# Side chains at the interface of a minibinder and a heme-binding protein

The target was a heme-binding protein from Hyphomicrobiales.

Target sequence: MSELTLDKAQKILTDTLADARTKGFKPMAVAVLDARGALVSFAAEDGSSAARWKVALGKAQGTIALGIGSRKIGTMAVERPHFIGALNHLVAEGIVPVAGGVLIKDAQGKIIGAVGVSGDTSDNDELMAVEAIKAAGFTADGG

Starting minibinder, 76 residues: SMTAEQRLLAIIDKGLTPDVAREAYRFVKDHRSEFHPDAASIVAAVDALYAGLKRFSDKEVAYFLGKTQRKLEDLQ

Folding the sequences together gives this model.
């Protein structure tokens, strides 16, 4: 059974933050969830605002709950706002419809978790998650 | 005896269609007080799906019901 181990989740977390520091991005919060949507690992860099963890978690939760990267959720929110609004009831933190929530998929395309990143632009948040997921040996799907 | 959550899941298991969405709503309406507080988001979701049925495509309804089904299964 393919599952996201703590070891891999911690590597993704660490690599996301390290890469963001190398690129000089604003302080980030990063949440890694498993396929059930349970929080596996989390960190917030010094200087990140108190709200960043909620946004990072919300990006990941919406991504795992809908099975769709949050970039595509954002497109859906523009095109089908009433539908996305109705789906919001199924996501505990609410849907965060911007990039930075990225599915973690195994080699067979099975969803094994999700990463949520908040701190810089949504494009940069997504890039950090995508690269860290790939570096851990998984497929990344931001939508 | 089955819980309200189990009974709702049984309805949705019949299919992911607008007719099932209507049946699910009728069940929720008639049994609202029987749901556990942990299912409050699911109850709200069924209400919201019903309110939007005229605006949603069959594919959107199927998707919505599928996610509701998954969340109900996770409560078990």
């Amino acid at each position: 059974m393919s599952e996201l181990t703590l070891d891999k989740a911690q590597k993704i977390l660490t690599d996301t933050l390290a890469d963001a520091r190398t690129k000089g991005f604003k302080p980030m919060a990063v949440a890694v969830l498993d396929a059930r949507g349970a929080l596996v690992s989390f960190a917030a860099e010094d200087g990140s605002s108190a709200a960043r963890w909620k946004v990072a978690l919300g990006k990941a939760q919406g991504t795992i709950a809908l099975g769709i990267g949050s970039r595509k959720i954002g497109t859906m929110a523009v095109e089908r706002p009433h539908f996305i609004g109705a789906l919001n009831h199924l996501v505990a933190e609410g849907i965060v419809p911007v990039a930075g929530g990225v599915l973690i998929k195994d080699a067979q395309g099975k969803i094994i978790g999700a990463v949520g990143v908040s701190g810089d632009t949504s494009d940069n948040d997504e890039l950090m998650a995508v690269e860290a997921i790939k570096a851990a040996g998984f497929t990344a799907d931001g939508g | 005896s089955m819980t309200a959550e189990q009974r709702l899941l049984a309805i949705i298991d019949k299919g992911l269609t607008p007719d099932v969405a209507r049946e699910a709503y009728r069940f929720v309406k008639d049994h609202r007080s029987e749901f556990h507080p942990d299912a409050a988001s699911i109850v709200a979701a069924v209400d919201a799906l019903y309110a939007g049925l005229k605006r949603f495509s069959d594919k959107e309804v199927a998707y919505f019901l599928g996610k509701t089904q998954r969340k109900l299964e996770d409560l078990q």

All structures were generated by computer, and the effects on binding were predicted from them, not measured.

## The binder's loop and helix 3

The first design, F56→K, was computed against the starting sequence and came out strongly negative for binding. In the binder's loop, F56 had rested against target residues H82, F83 and A86. With lysine, no reliable binding arrangement emerged, suggesting that a flexible, charged chain was a poor substitute for the ring.

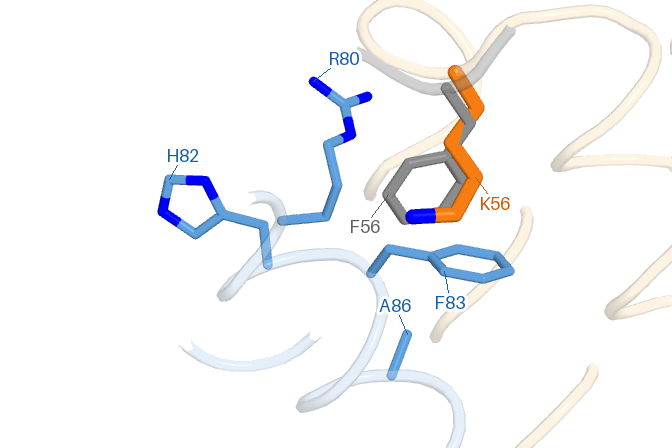
F56→K overlaid on the earlier pose, with the old side chain gray, the new one orange, and target residues R80, H82, F83 and A86 blue. These views use one predicted model apiece and draw its polar contacts as dashes; only those that persist from model to model count as bonds in the text.

The F56→H variant's predicted affinity for the target fell sharply. The binder could not be placed with confidence. Histidine retained a ring, but probably one too small and polar to replace phenylalanine against target H82, F83 and A86.

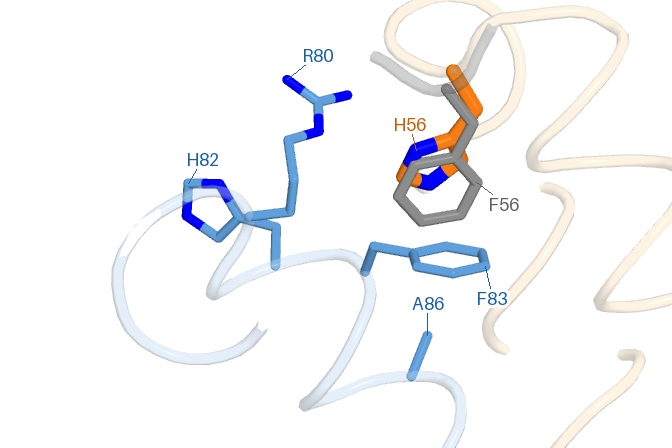
F56→H overlaid on the earlier pose, with target R80, H82, F83 and A86.

A48→G made modelled binding much weaker. On binder helix 3, A48 had touched target A86, and without its methyl group the pose became uncertain. Glycine may have left a gap, loosened the helix, or both.

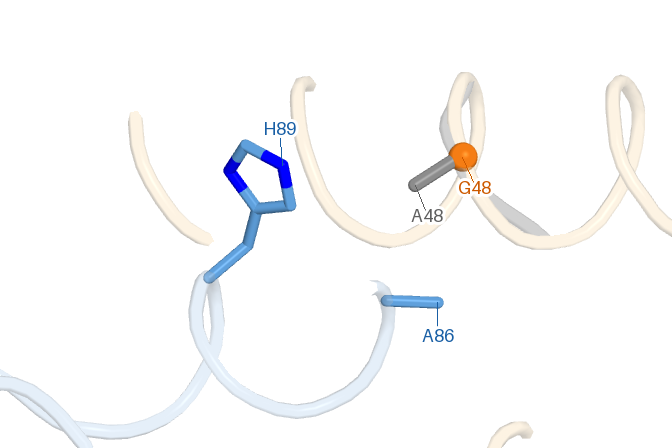
A48→G overlaid on the earlier pose, with target A86 and H89.

Compared with the still unchanged working design, S41→T was computed to be negative for binding. S41, also on helix 3, had only grazed target H89, and threonine yielded no dependable pose. So faint a contact did little to explain the loss.

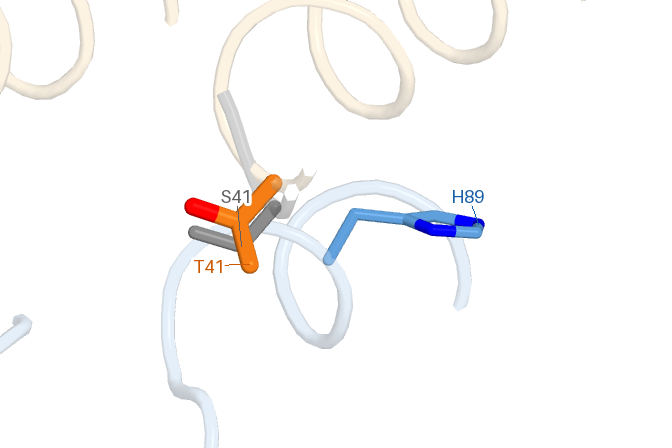
S41→T beside target H89.

Predicted affinity dropped steeply for the F56→E variant. The loop's fit against target H82, F83 and A86 gave way to an unresolved pose, plausibly because burying a carboxylate on this largely nonpolar patch would cost it its surrounding water.

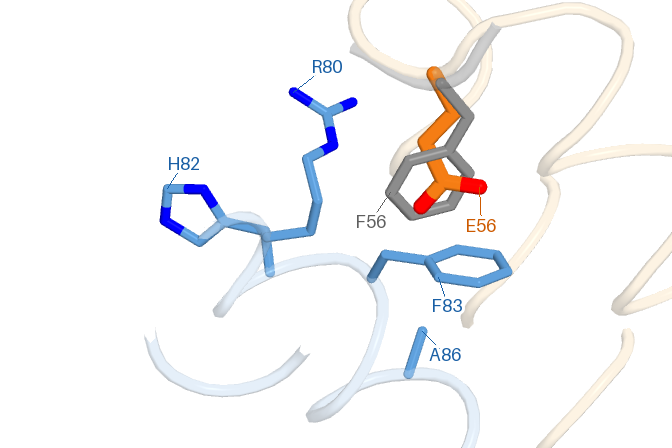
F56→E overlaid on the earlier pose, with target R80, H82, F83 and A86.

## Helix 4 and the target's leucines

K67→V made predicted binding stronger. On binder helix 4, lysine had lain against target L66 and hydrogen-bonded to its backbone. Valine gave up that bond but touched both L66 and L90 of the target, while binder R70 gained a hydrogen bond to the backbone of target A65. A compact hydrophobic group seemed to suit the space between the leucines, and the edit entered the working design.

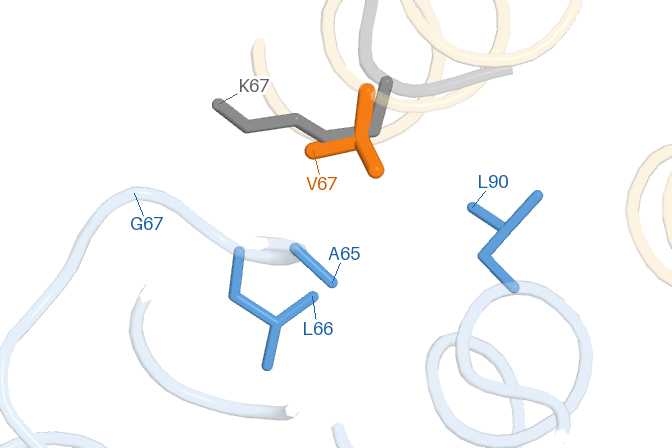
K67→V among target A65, L66, G67 and L90.

Computed against this new working design, K71→R was essentially flat for binding. One turn along helix 4, lysine's packing against target L90 was replaced by a hydrogen bond from arginine to that residue's backbone, apparently an even trade. K71 stayed.

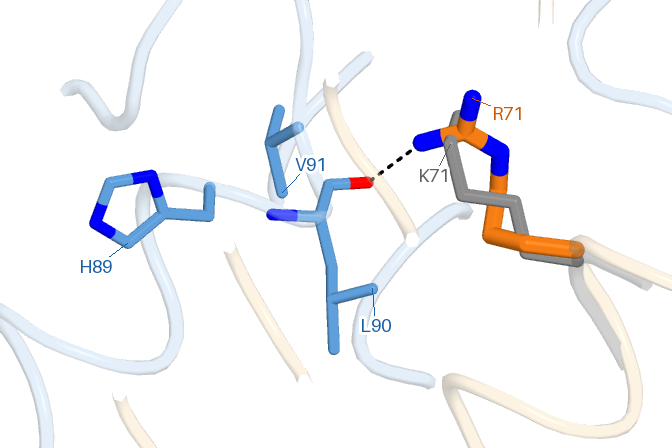
K71→R near target H89, L90 and V91.

## Along the target from R80 to L90

The F56→W variant's predicted affinity decreased. Tryptophan kept the loop's contacts with target H82, F83 and A86 and added a hydrogen bond to H82, so the contacts alone did not explain the decline. The larger ring may have fitted less comfortably.

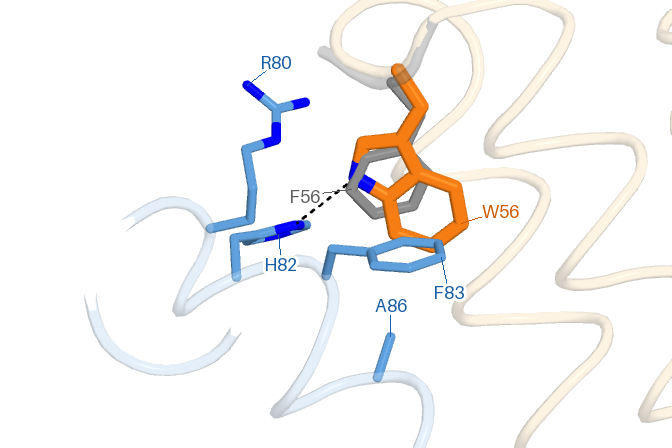
F56→W with target R80, H82, F83 and A86.

A48→L made computed binding far weaker. Where alanine had sat against target A86, leucine left the complex without a trustworthy pose. Together with the glycine result, this suggested a close fit that needed a methyl group but had little room for a branched chain.

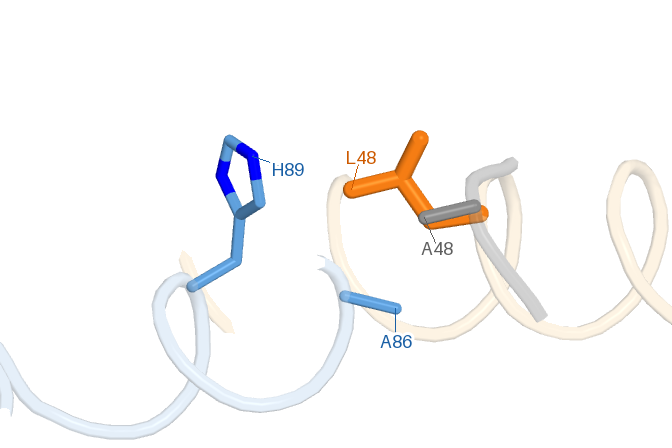
A48→L opposite target A86 and H89.

Set against the working design, A45→G was predicted to be positive for binding. Alanine on helix 3 had pressed against target L90, whereas glycine only brushed target H89 and L90. Nearby, binder S41 gained a hydrogen bond to the backbone of target L90 and a contact with target A92, and binder A48 took over from A44 in touching target H89. Removing the methyl group may have let the helix settle differently, benefiting its neighbours. G45 was carried forward with V67.

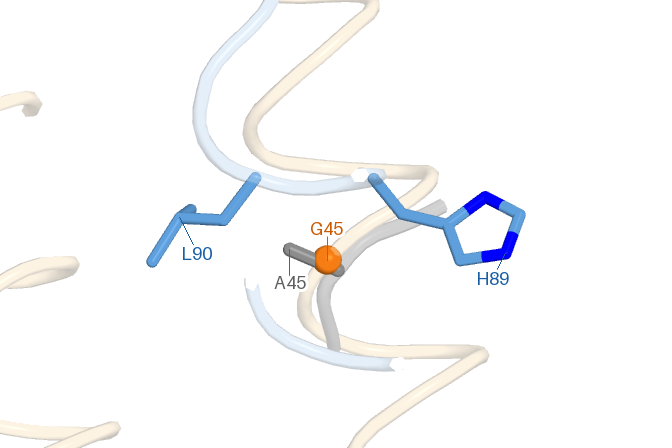
A45→G beside target H89 and L90.

The R55→M variant's modelled affinity decreased greatly. On helix 3, R55 had hydrogen-bonded through its own backbone to target R80, while methionine merely skimmed target H82. Binder S41 also lost its bond to the backbone of target L90, although binder K71 gained one there. Since methionine has the same backbone atoms, the effect was probably indirect, perhaps a shift in how the helix sat. R55 was retained.

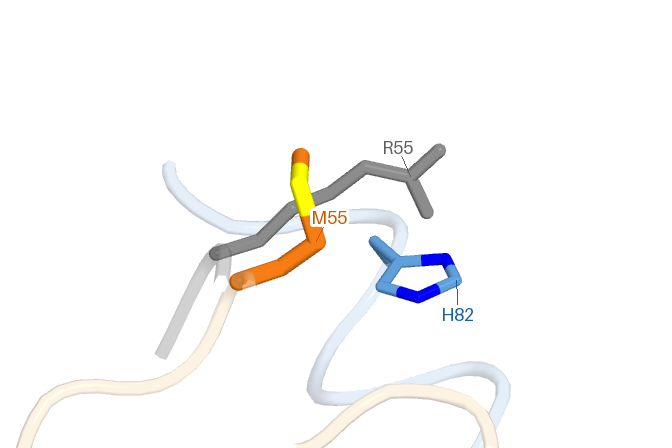
R55→M near target H82.

## The face of helix 4

Y63→F strengthened predicted binding. Tyrosine had hydrogen-bonded to the backbone of target L66 and nestled against target F83 and L87. Phenylalanine lost the bond but packed against all three, and binder K71 gained contact with target V91. This hydrophobic patch seemed to prefer a plain ring to one bearing a hydroxyl. F63 joined G45 and V67 in the working design.

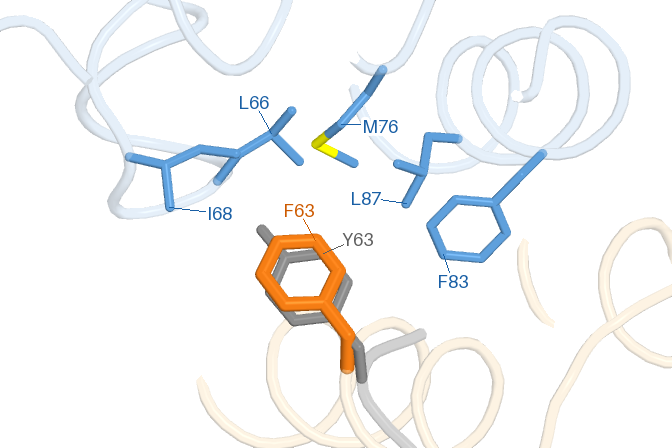
Y63→F among target L66, I68, M76, F83 and L87.

The computed outcome of K71→A, relative to that design, was negative for binding. Lysine by now lay across target L90 and V91 and formed a salt bridge with target E93. Alanine made no lasting contact, presumably because it lacked both the reach and the charge.

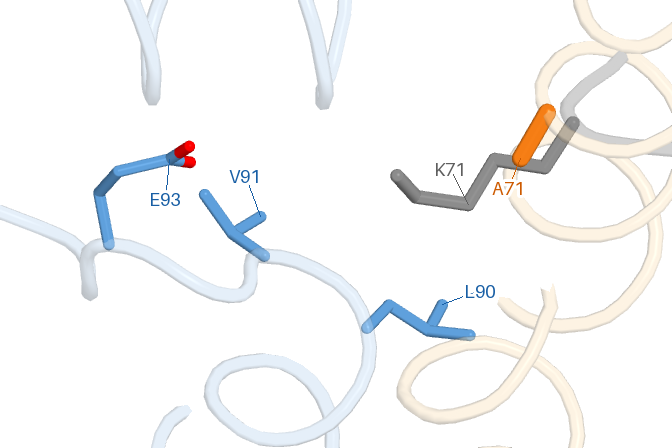
K71→A with target L90, V91 and E93.

Expected affinity for the target fell markedly in the K71→W variant. Tryptophan still touched target V91, and it leaned on target A65 and bonded to its backbone, but the L90 contact and the E93 salt bridge were gone. As the loss exceeded alanine's, the bulky ring may have imposed a cost beyond removing the charge.

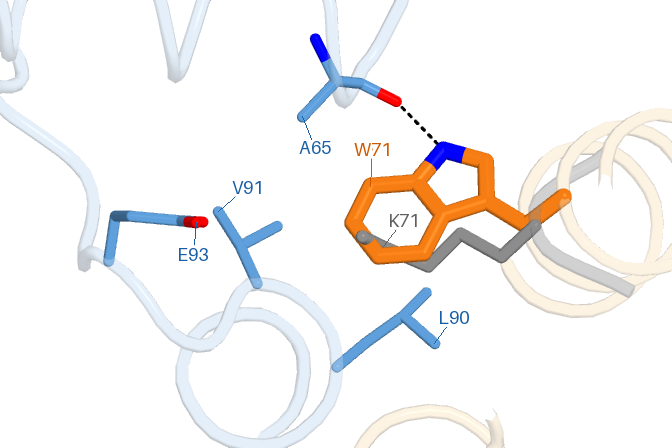
K71→W with target A65, L90, V91 and E93.

## Helix 3 and the target from A86 to A92

A48→M made predicted binding weaker. Methionine touched target A86 and H89 just as alanine had, so the contacts offered no clear cause. Crowding was plausible, with a flexible chain perhaps easier to accommodate than leucine, although the two were tried in different working designs.

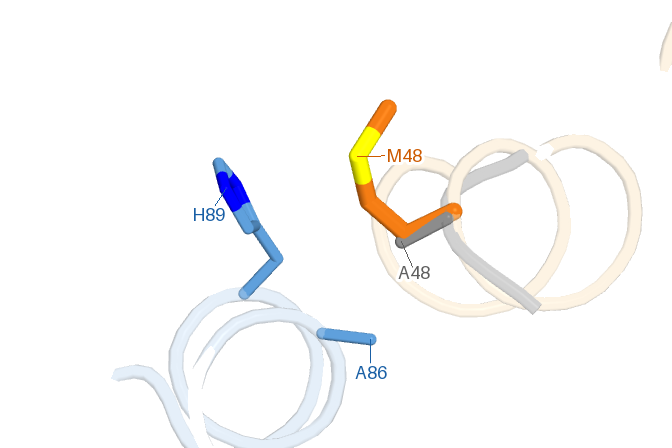
A48→M opposite target A86 and H89.

Computed against the working design, S41→V was strongly negative for binding. Valine kept the contact with target A92 but had no hydroxyl to bond to the backbone of target L90. Binder K71 gained a bond to that backbone while losing its contact with target V91 and its salt bridge with target E93. Threonine had also fared worse despite having a hydroxyl, so branching close to the main chain may have been a further problem.

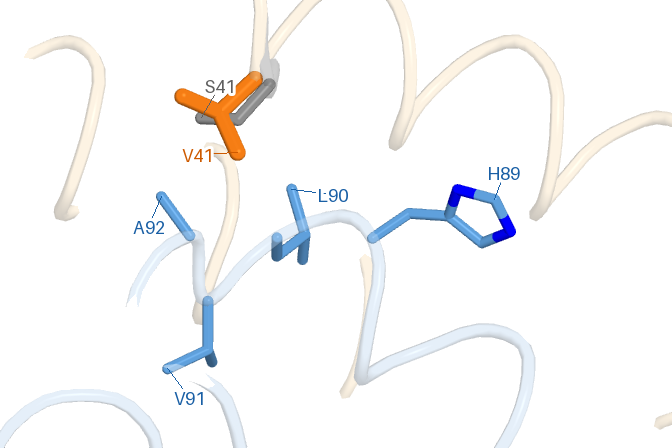
S41→V with target H89, L90, V91 and A92.

## The whole interface

The best design overall carried A45→G/Y63→F/K67→V and was predicted, with a confidently modelled interface, to bind far better than the start.

Final sequence: SMTAEQRLLAIIDKGLTPDVAREAYRFVKDHRSEFHPDAASIVAGVDALYAGLKRFSDKEVAFFLGVTQRKLEDLQ

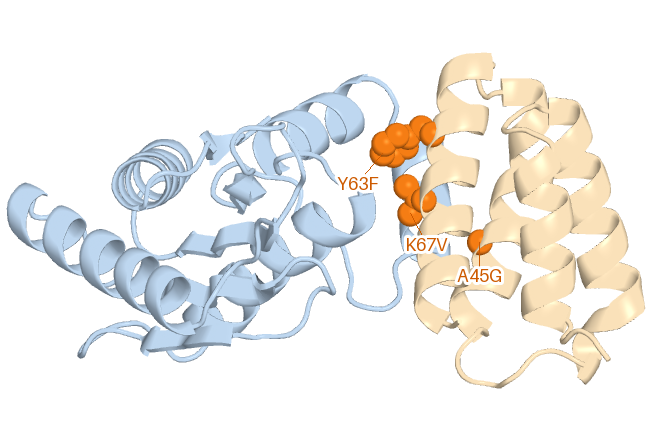
The final complex, with the target pale blue, the binder pale orange and the side chains that differ from the start as orange spheres.

The predictions favored a hydrophobic centre built from closely fitting side chains. Binder F56 covered target H82, F83 and A86, and outranked charged residues, histidine and tryptophan. On helix 4, phenylalanine at 63 and valine at 67 were preferred over residues that hydrogen-bonded to the backbone of target L66. Binder F64 and T68, never varied, completed the packing around target L90. Along helix 3, the predictions favored small residues, each of a particular kind: serine at 41, glycine at 45 and alanine at 48.

Around that centre, they favored keeping arginine at binder position 55 and a long, positively charged side chain at 71, where lysine reached target E93. Binder E60 paired with target R80 and binder R70 bonded to the backbone of target A65, though neither was tested by an edit. The binder changes predicted to be most worth avoiding were charged or small polar residues at 56, glycine or added bulk at 48, branching at 41, methionine at 55 and a large aromatic ring at 71.